# Mutational analysis of a nanobody designed against TrmO

The target was the tRNA (N6-threonylcarbamoyladenosine(37)-N6)-methyltransferase TrmO.

Target sequence: MSISFKAIGTIHTPYFDLNTPHQPLPDAPGDFWIALNPDYASALETLQTFNYIYILYYLDQATPSTEMLTRTPWAPELEIGLFASRSPQRPNPIGLSIVKLKEIQGNELVISGIDAYNGTPLLDIKPYMYFLDSKEDANNGWFDTLPDKEHTMAHALGLSHDHNATQGHENVHKHQHDDHDHDHGHVHNHNHSNHSHEHND

Starting nanobody, numbered sequentially rather than by an antibody scheme: QVQLVESGGGLVQPRGSLRLSCAASGFTVKDYTISWYRQAPGKEREMVSTISSRDGSENYSDSVKGRFTISRDNAKNTVYLHMNSLKPEDTAVYYCNAFDKGENPWGQGTQVTVSS

The two are predicted to dock like this:
């Protein structure tokens, strides 16, 4: 049995190059927003009372996969089940992100960074409800077994401070929004080893 | 004074065309997402089209997609709604609006009537 969905809007990001992988940081620089189909604009009523939302989207550029085991860049020596990963190469390439909701302007939602190409179809929006969704006893499964997990976590969270090529153990991961949290430049191509890039304003 | 003035409405036959204008004064239209709304008698005002200040992208409700086109002329500080293949259910007062955090001006609207 097949099922079908319809797009309710479009996700806009600074990532236009389909051949360039990317990995945006939290608070990544650049403009990130959703343009909702006007038919659904009234459904945004009250959504601005939440500061975080889920977005579900369709990774329409992903190649569907029949492989049930995979390896991730974080642990290339470890083979894991596909569903224990967030790989886009899956039977249904549905993206799931929790983003900061910064503002609603008519049918447009200004959000925090997301690692989707510009033009990605939006499937749904749900509020993040702290008392239901926060799981303080959660773990990271196989990721917690990695010998360098602290470094990988810091990089994934944008805590590396050295965005102008400072290397080594002094990646001070102080994405010190020293002046205003206005670092909204473009997210960089991730074909290079991922290290923070300072753009900023 | 910040103002939006809609014009170009009128009586038109089914399958006809009209061009609505939204002329702005007191602000620059390209700096704001501009939306067209319509309100039929006894109904809620509904958004039918937008043009984004961020990248100029256009969005349409399903009821008008393929028939209506929004455009912006920055030199004339005006946004247009080109309406083609008009239907009786398009009969409404049409309004444009500029979204802004501190001010949200509405025009007086322009009546579009499609004879049945």
């Amino acid at each position: 049995m097949s099922i079908s969905f319809k797009a309710i809007g479009t996700i806009h990001t600074p990532y236009f190059d389909l051949n360039t992988p990317h990995q945006p940081l939290p608070d990544a620089p650049g403009d990130f927003w959703i343009a909702l189909n006007p038919d659904y604009a009234s459904a945004l009523e009250t959504l601005q009372t939440f500061n975080y939302i889920y977005i579900l989207y369709y990774l329409d550029q992903a190649t569907p996969s029949t492989e049930m085991l995979t390896r991730t860049p974080w642990a290339p020596e470890l083979e894991i089940g596909l569903f224990a990963s967030r790989s886009p190469q899956r039977p249904n390439p549905i993206g799931l992100s929790i983003v900061k909701l910064k503002e609603i302007q008519g049918n447009e939602l200004v959000i925090s960074g997301i690692d989707a190409y510009n033009g990605t179809p939006l499937l749904d929006i749900k509020p993040y409800m702290y008392f239901l969704d926060s799981k303080e006893d959660a773990n990271n499964g196989w990721f917690d077994t990695l010998p360098d997990k602290e470094h990988t976590m810091a990089h994934a969270l944008g805590l590396s401070h050295d965005h102008n090529a400072t290397q080594g153990h002094e990646n001070v991961h102080k994405h010190q929004h020293d002046d205003h949290d206005h670092d909204h430049g473009h997210v960089h191509n991730h074909n290079h080893s991922n290290h923070s890039h300072e753009h900023n304003d | 004074q910040v103002q939006l003035v809609e014009s170009g409405g009128g009586l038109v036959q089914p399958r006809g065309s009209l061009r609505l204008s939204c002329a702005a004064s007191g602000f620059t239209v390209k700096d704001y997402t501009i939306s067209w709304y319509r309100q039929a008698p006894g109904k809620e005002r509904e958004m039918v089209s937008t043009i984004s200040s961020r990248d100029g992208s256009e969005n349409y409700s399903d009821s008008v997609k393929g028939r209506f086109t929004i455009s912006r002329d920055n030199a004339k500080n005006t946004v247009y709604l080109h309406m083609n293949s008009l239907k009786p259910e398009d009969t409404a007062v049409y309004y444009c609006n500029a979204f802004d955090k501190g001010e949200n001006p509405w025009g007086q609207g322009t009546q579009v009537t499609v004879s049945s």

All structures and binding outcomes described here were computed, and none was confirmed by experiment.

## 1. Thr50→Ala and Asn59→Ser

The CDR2 double mutant Thr50→Ala, Asn59→Ser was predicted to bind far worse than the starting design, the first incumbent. Binder Thr50 had rested against target Asn107, and binder Asn59 against target Pro38. With both shortened, the nanobody could not be placed reliably. Lost packing was a plausible cause, but neither mutation could be blamed individually.

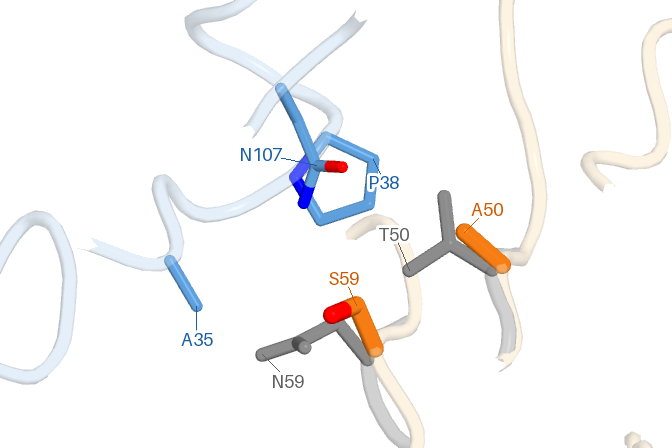
Thr50→Ala and Asn59→Ser overlaid on the incumbent's pose, with old side chains gray, new ones orange, and target Ala35, Pro38 and Asn107 blue. Throughout, dashed lines are the polar contacts of just the one model drawn; a bond that most other predictions lack is treated as absent in the text.

## 2. Ser52→Thr and Phe99→Ile

Combining Ser52→Thr in CDR2 with Phe99→Ile in CDR3 was predicted to destabilize the complex severely. Ser52 had hydrogen-bonded to target Glu108, while Phe99 lay against target Gln105 and Gly106. No dependable binding mode emerged. Both replacements branch near the backbone, and either might have fitted poorly.

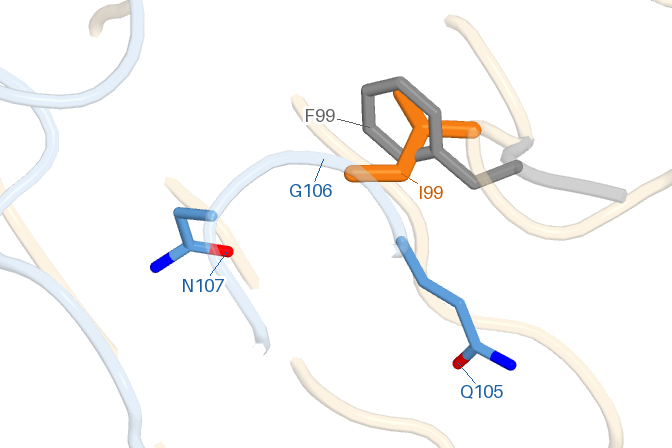
Phe99→Ile on the incumbent's pose, beside target Gln105, Gly106 and Asn107.

## 3. Arg54→His

With Arg54→His in CDR2, the nanobody was predicted to bind much worse. The arginine had engaged three target residues, packing against Trp33, hydrogen-bonding to Gln105 and forming a salt bridge with Glu108. The mutant's position was uncertain. Histidine is shorter and mostly neutral, so this background probably depended on arginine's reach or charge.

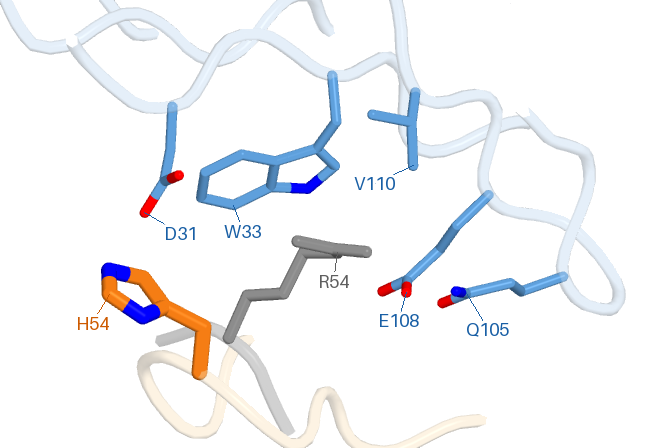
Arg54→His on the incumbent's pose, with target Asp31, Trp33, Gln105, Glu108 and Val110.

## 4. Arg54→Phe

Arg54→Phe was predicted to destabilize the complex greatly, and gave no trustworthy structure. A phenyl ring could in principle pack against target Trp33, but could not replace the polar bonds to target Gln105 and Glu108. Aromatic character alone appeared insufficient in the starting design.

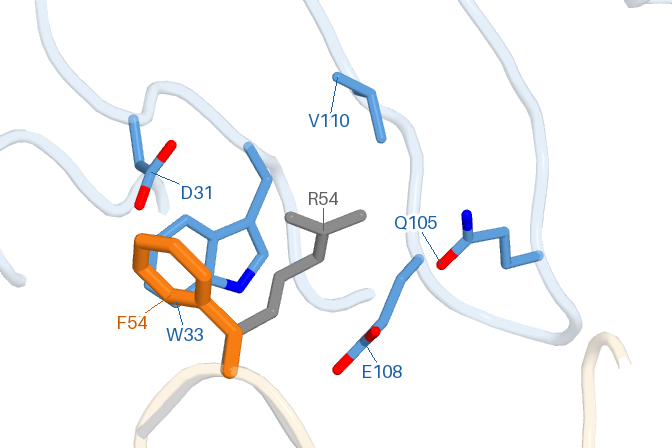
Arg54→Phe on the incumbent's pose, with target Asp31, Trp33, Gln105, Glu108 and Val110.

## 5. Phe99→Asn

The CDR3 mutant Phe99→Asn was predicted to bind far worse, with no settled orientation on TrmO. The ring had covered target Gln105 and Gly106. Glycine leaves its backbone accessible to a flat side chain, and the small, polar asparagine probably offered too little surface there.

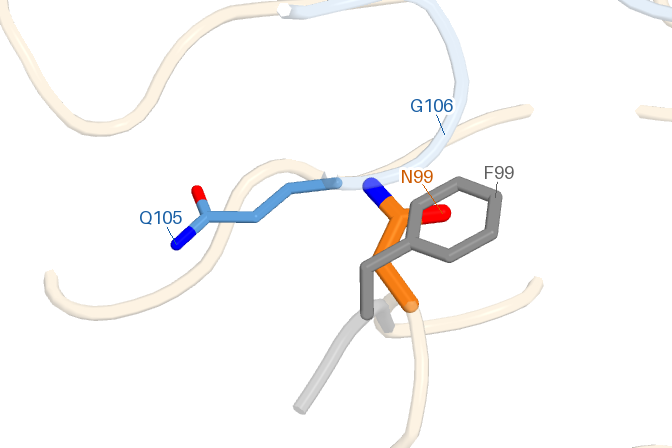
Phe99→Asn on the incumbent's pose, beside target Gln105 and Gly106.

## 6. Asn104→Glu

Asn104→Glu in CDR3 was predicted to destabilize the complex sharply. Binder Asn104 had made no persistent target contact, and the mutant could not be positioned reliably, so contacts did not explain the result. An altered loop shape or repulsion from the acidic site remained possible.

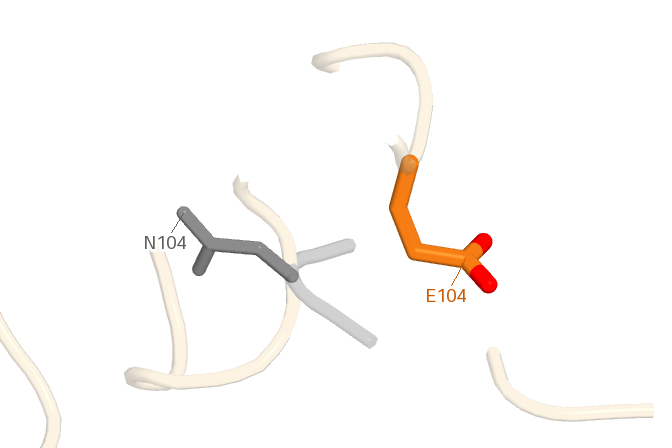
Asn104→Glu on the incumbent's pose, with no target residue near enough to draw.

## 7. Thr33→Ser and Gly102→Asp

The mutant carrying Thr33→Ser in CDR1 and Gly102→Asp in CDR3 was predicted to bind much worse. Binder Thr33 had packed against and hydrogen-bonded to target Glu108, whereas Gly102 had no lasting target contact. No credible complex was obtained. Aspartate may have restricted the loop or added unwelcome charge, but this mutant did not separate the two mutations.

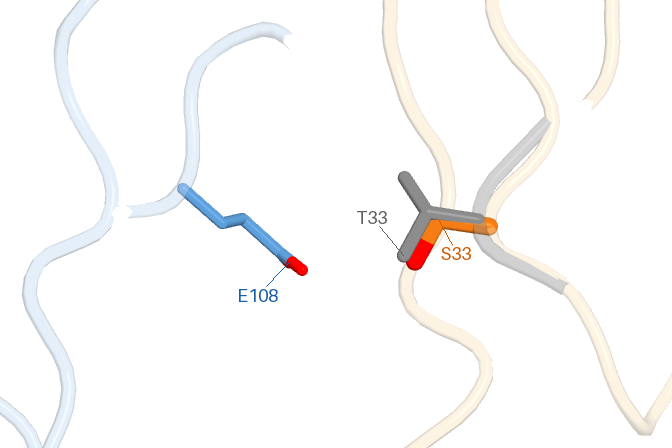
Thr33→Ser on the incumbent's pose, beside target Glu108.

## 8. Phe99→Met

Phe99→Met was predicted to destabilize the complex strongly, leaving its geometry unresolved. Methionine is hydrophobic but flexible, and lacks the flat face that had met target Gln105 and Gly106. This suggested that hydrophobicity alone did not satisfy the position.

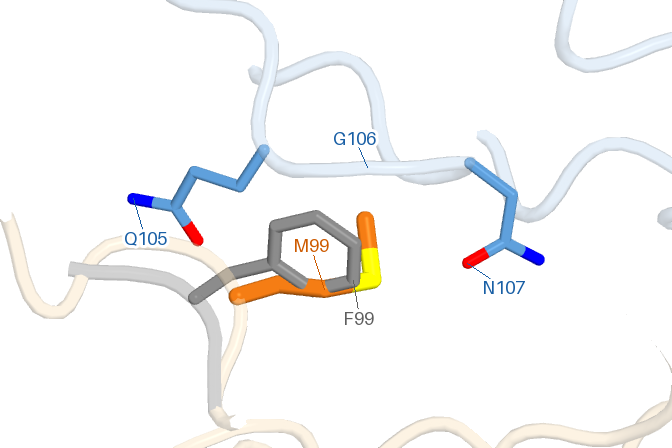
Phe99→Met on the incumbent's pose, with target Gln105, Gly106 and Asn107.

## 9. Ser57→Glu

After Ser57→Glu in CDR2, the nanobody was predicted to bind far worse. The serine had no consistent target partner and the mutant had no reliable placement, so no specific contact accounted for the loss. As at binder position 104, extra negative charge may have been unfavorable.

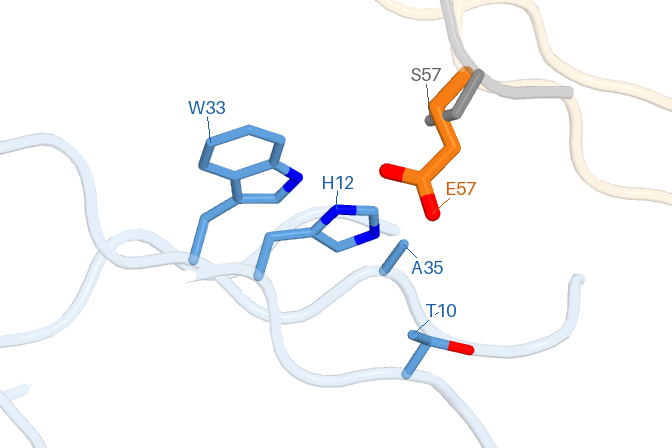
Ser57→Glu on the incumbent's pose, with target Thr10, His12, Trp33 and Ala35.

## 10. Arg54→Lys

The Arg54→Lys mutant was predicted to bind much worse and adopted no convincing pose. Lysine retained the positive charge but lacked the planar guanidinium group, which can pack and donate hydrogen bonds simultaneously. Charge alone apparently could not reproduce arginine's engagement of target Trp33, Gln105 and Glu108.

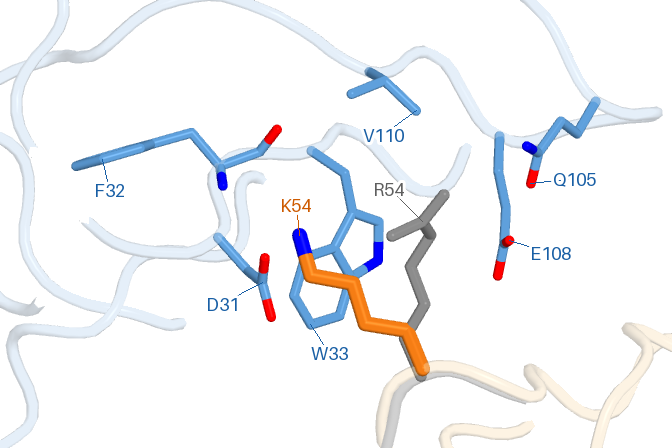
Arg54→Lys on the incumbent's pose, with target Asp31, Phe32, Trp33, Gln105, Glu108 and Val110.

## 11. Arg54→Lys and Phe99→Tyr

Together, Arg54→Lys and Phe99→Tyr were predicted to destabilize the complex severely, and the interface could not be defined. Tyrosine preserved the ring that had faced target Gln105 and Gly106 while adding a hydroxyl. Because lysine alone had been damaging, the result showed only that tyrosine did not rescue it.

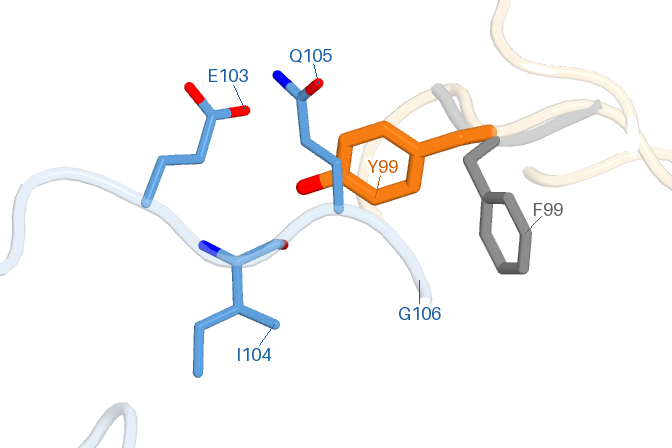
Phe99→Tyr on the incumbent's pose, with target Glu103, Ile104, Gln105 and Gly106.

## 12. Thr33→Ser and Ser53→Arg

The mutant combining Thr33→Ser in CDR1 and Ser53→Arg in CDR2 was predicted to bind better and became the incumbent. Binder Ser33 kept the hydrogen bond to target Glu108 but lost threonine's packing against it. Ser53 had lacked a regular target contact, and Arg53 only grazed target Gln105. These contacts did not clearly explain the gain. Added positive charge may have suited the acidic surface, although this comparison could not apportion credit.

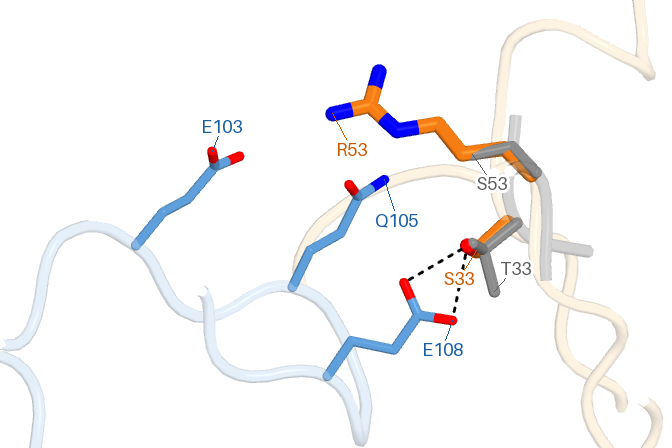
Thr33→Ser and Ser53→Arg, with target Glu103, Gln105 and Glu108.

## 13. Asn59→Ser

Asn59→Ser in CDR2 was predicted to stabilize the complex and was carried forward with Ser33 and Arg53. Both side chains packed against target Pro38, so the contacts offered no clear cause, though serine may have fitted more easily. The loss in mutant 1 therefore probably reflected Thr50→Ala or the different background.

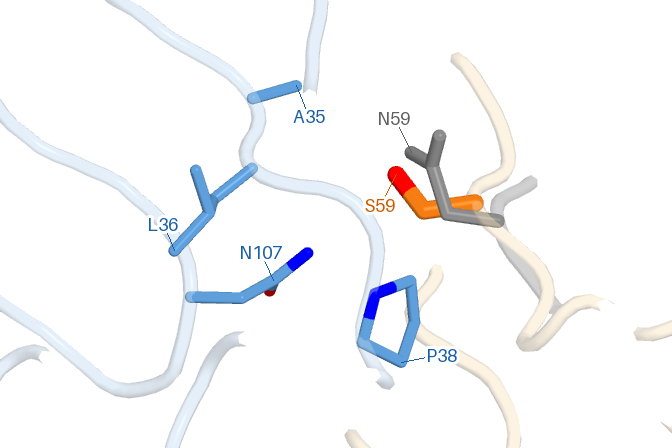
Asn59→Ser, with target Ala35, Leu36, Pro38 and Asn107.

## 14. Ser33→Thr

The CDR1 reversion Ser33→Thr was predicted to destabilize the complex greatly, and serine was retained. Threonine kept the hydrogen bond to target Glu108 and packed against that residue again, while binder Thr50 gained packing against target Asn107. The added contacts did not account for the loss, but the methyl group may have imposed a less favorable fit.

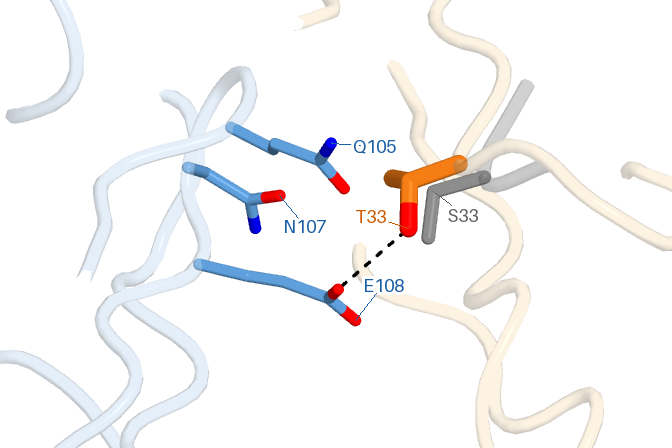
Ser33→Thr, with target Gln105, Asn107 and Glu108.

## 15. Ser52→Pro and Ser59→Asn

With Ser52→Pro and Ser59→Asn, the nanobody was predicted to bind far worse than the incumbent. Ser52 had packed against target Trp33 and hydrogen-bonded to target Glu108, and Ser59 had met target Pro38. No reliable arrangement was found for the mutant. Proline removed the hydroxyl and may have distorted CDR2, while asparagine undid an earlier gain, so both could have contributed.

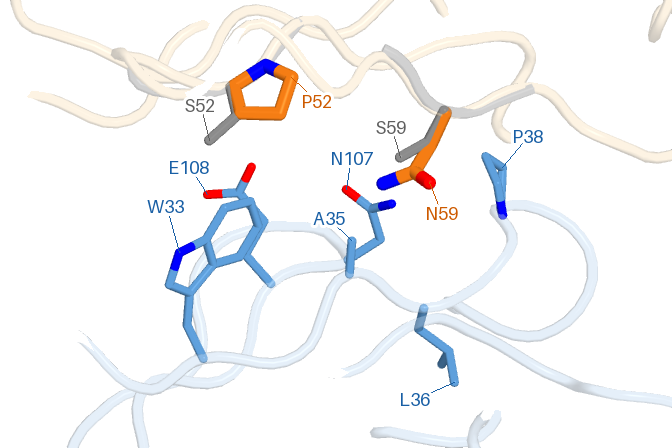
Ser52→Pro and Ser59→Asn on the incumbent's pose, with target Trp33, Ala35, Leu36, Pro38, Asn107 and Glu108.

## 16. Arg54→His

Introduced alongside Ser33, Arg53 and Ser59, Arg54→His was predicted to stabilize the complex, and this mutant became the incumbent. Histidine preserved the packing against target Trp33 but gave up the salt bridge to target Glu108. The same mutation had been highly unfavorable in mutant 3. One interpretation was that Arg53 now supplied the loop's positive charge, making a neighboring arginine dispensable or even repulsive, although the two serines also distinguished the backgrounds.

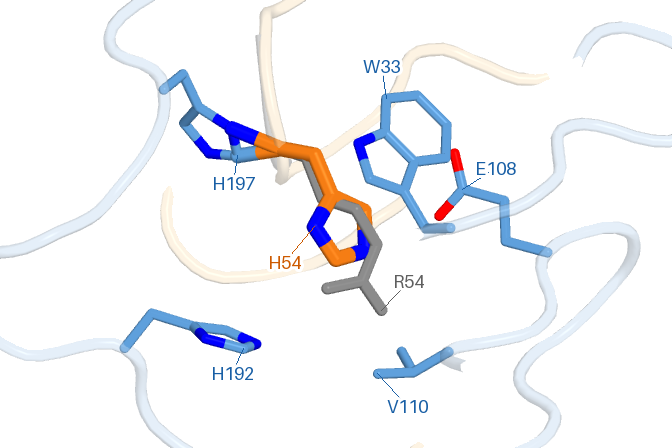
Arg54→His, with the previous binder overlaid on the new pose near target Trp33, Glu108, Val110, His192 and His197.

## 17. Ser33→Thr

In the His54 background, the Ser33→Thr mutant was predicted to bind worse and was not kept. Threonine maintained the hydrogen bond to target Glu108 and added packing against it and target Gln105. Binder Arg53 and Phe99 also gained packing against Gln105, as did Thr50 against target Asn107, but binder Ser59 lost a hydrogen bond to Asn107. The methyl group may have shifted the interface at the expense of its polar geometry.

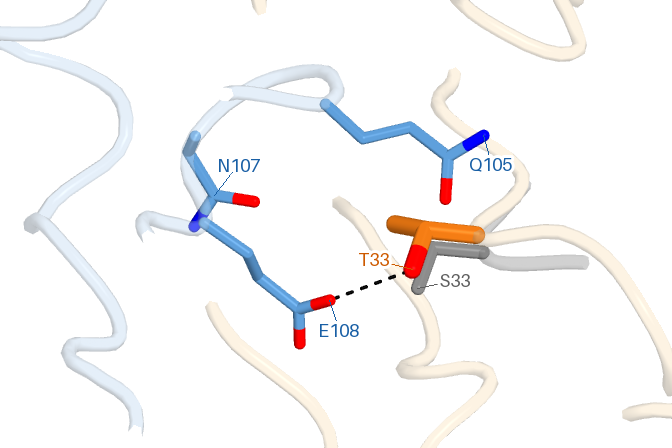
Ser33→Thr in the His54 background, with target Gln105, Asn107 and Glu108.

## 18. Arg53→Ser

The CDR2 reversion Arg53→Ser was predicted to destabilize the complex severely. In the incumbent, Arg53 formed a salt bridge with target Glu103 and a hydrogen bond with target Gln105. With the short, neutral serine, the nanobody had no well-defined placement. This supported the inference that the loop needed an arginine at position 53 or 54.

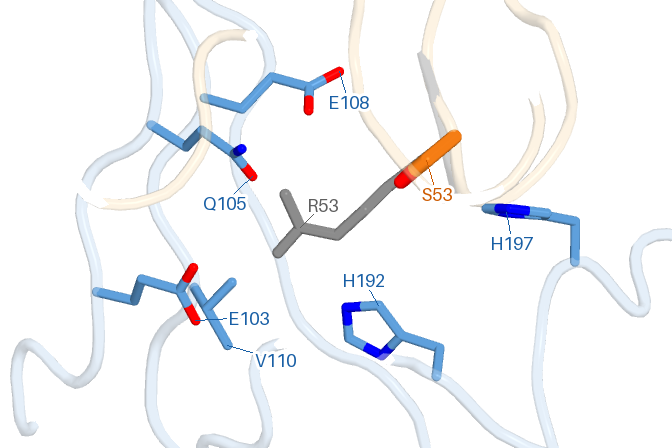
Arg53→Ser on the incumbent's pose, with target Glu103, Gln105, Glu108, Val110, His192 and His197.

## Final design and predicted preferences of TrmO

The best design was mutant 16, which carried Thr33→Ser, Ser53→Arg, Arg54→His and Asn59→Ser. It was predicted to bind far better than the starting nanobody, and its interface was modelled with moderate confidence.

Final sequence: QVQLVESGGGLVQPRGSLRLSCAASGFTVKDYSISWYRQAPGKEREMVSTISRHDGSESYSDSVKGRFTISRDNAKNTVYLHMNSLKPEDTAVYYCNAFDKGENPWGQGTQVTVSS

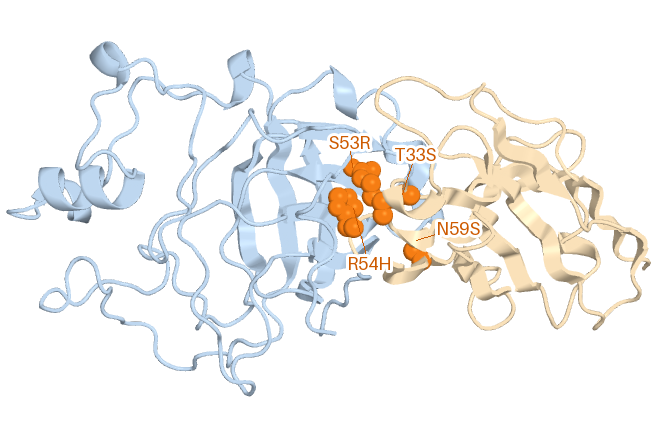
The final complex, with TrmO pale blue, the nanobody pale orange, and side chains differing from the start as orange spheres.

The predictions favored a binder that met the target's strand and loop residues from Glu103 to Glu108 with one CDR2 arginine and several small hydroxyl side chains. The preferred arrangement placed Arg53 against target Glu103 and Gln105, and His54 against target Trp33. Binder Ser33 and Ser52 hydrogen-bonded to target Glu108, and binder Thr50 and Ser59 to target Asn107. Serine was preferred to asparagine at position 59, and to threonine at position 33 despite making fewer contacts. Positions 50 and 52 were changed only in double mutants, so their individual requirements remained uncertain.

Phenylalanine was favored at binder position 99, although its final contact was a backbone hydrogen bond with target Gln105, so the ring may also have supported CDR3's shape. Framework Met47 packed against target Pro38, Ala41, Gly106 and Asn107, framework Asp62 bonded to target Asn37 and Asp39, and CDR2 Asp55 rested on target Trp33. None of these three was varied.

The predictions disfavored leaving both positions 53 and 54 without arginine, replacing Phe99 with a nonaromatic residue, and adding a methyl group at position 33. They also argued against extra negative charge near this acidic site, since every mutant that gained an acidic residue was predicted to bind far worse.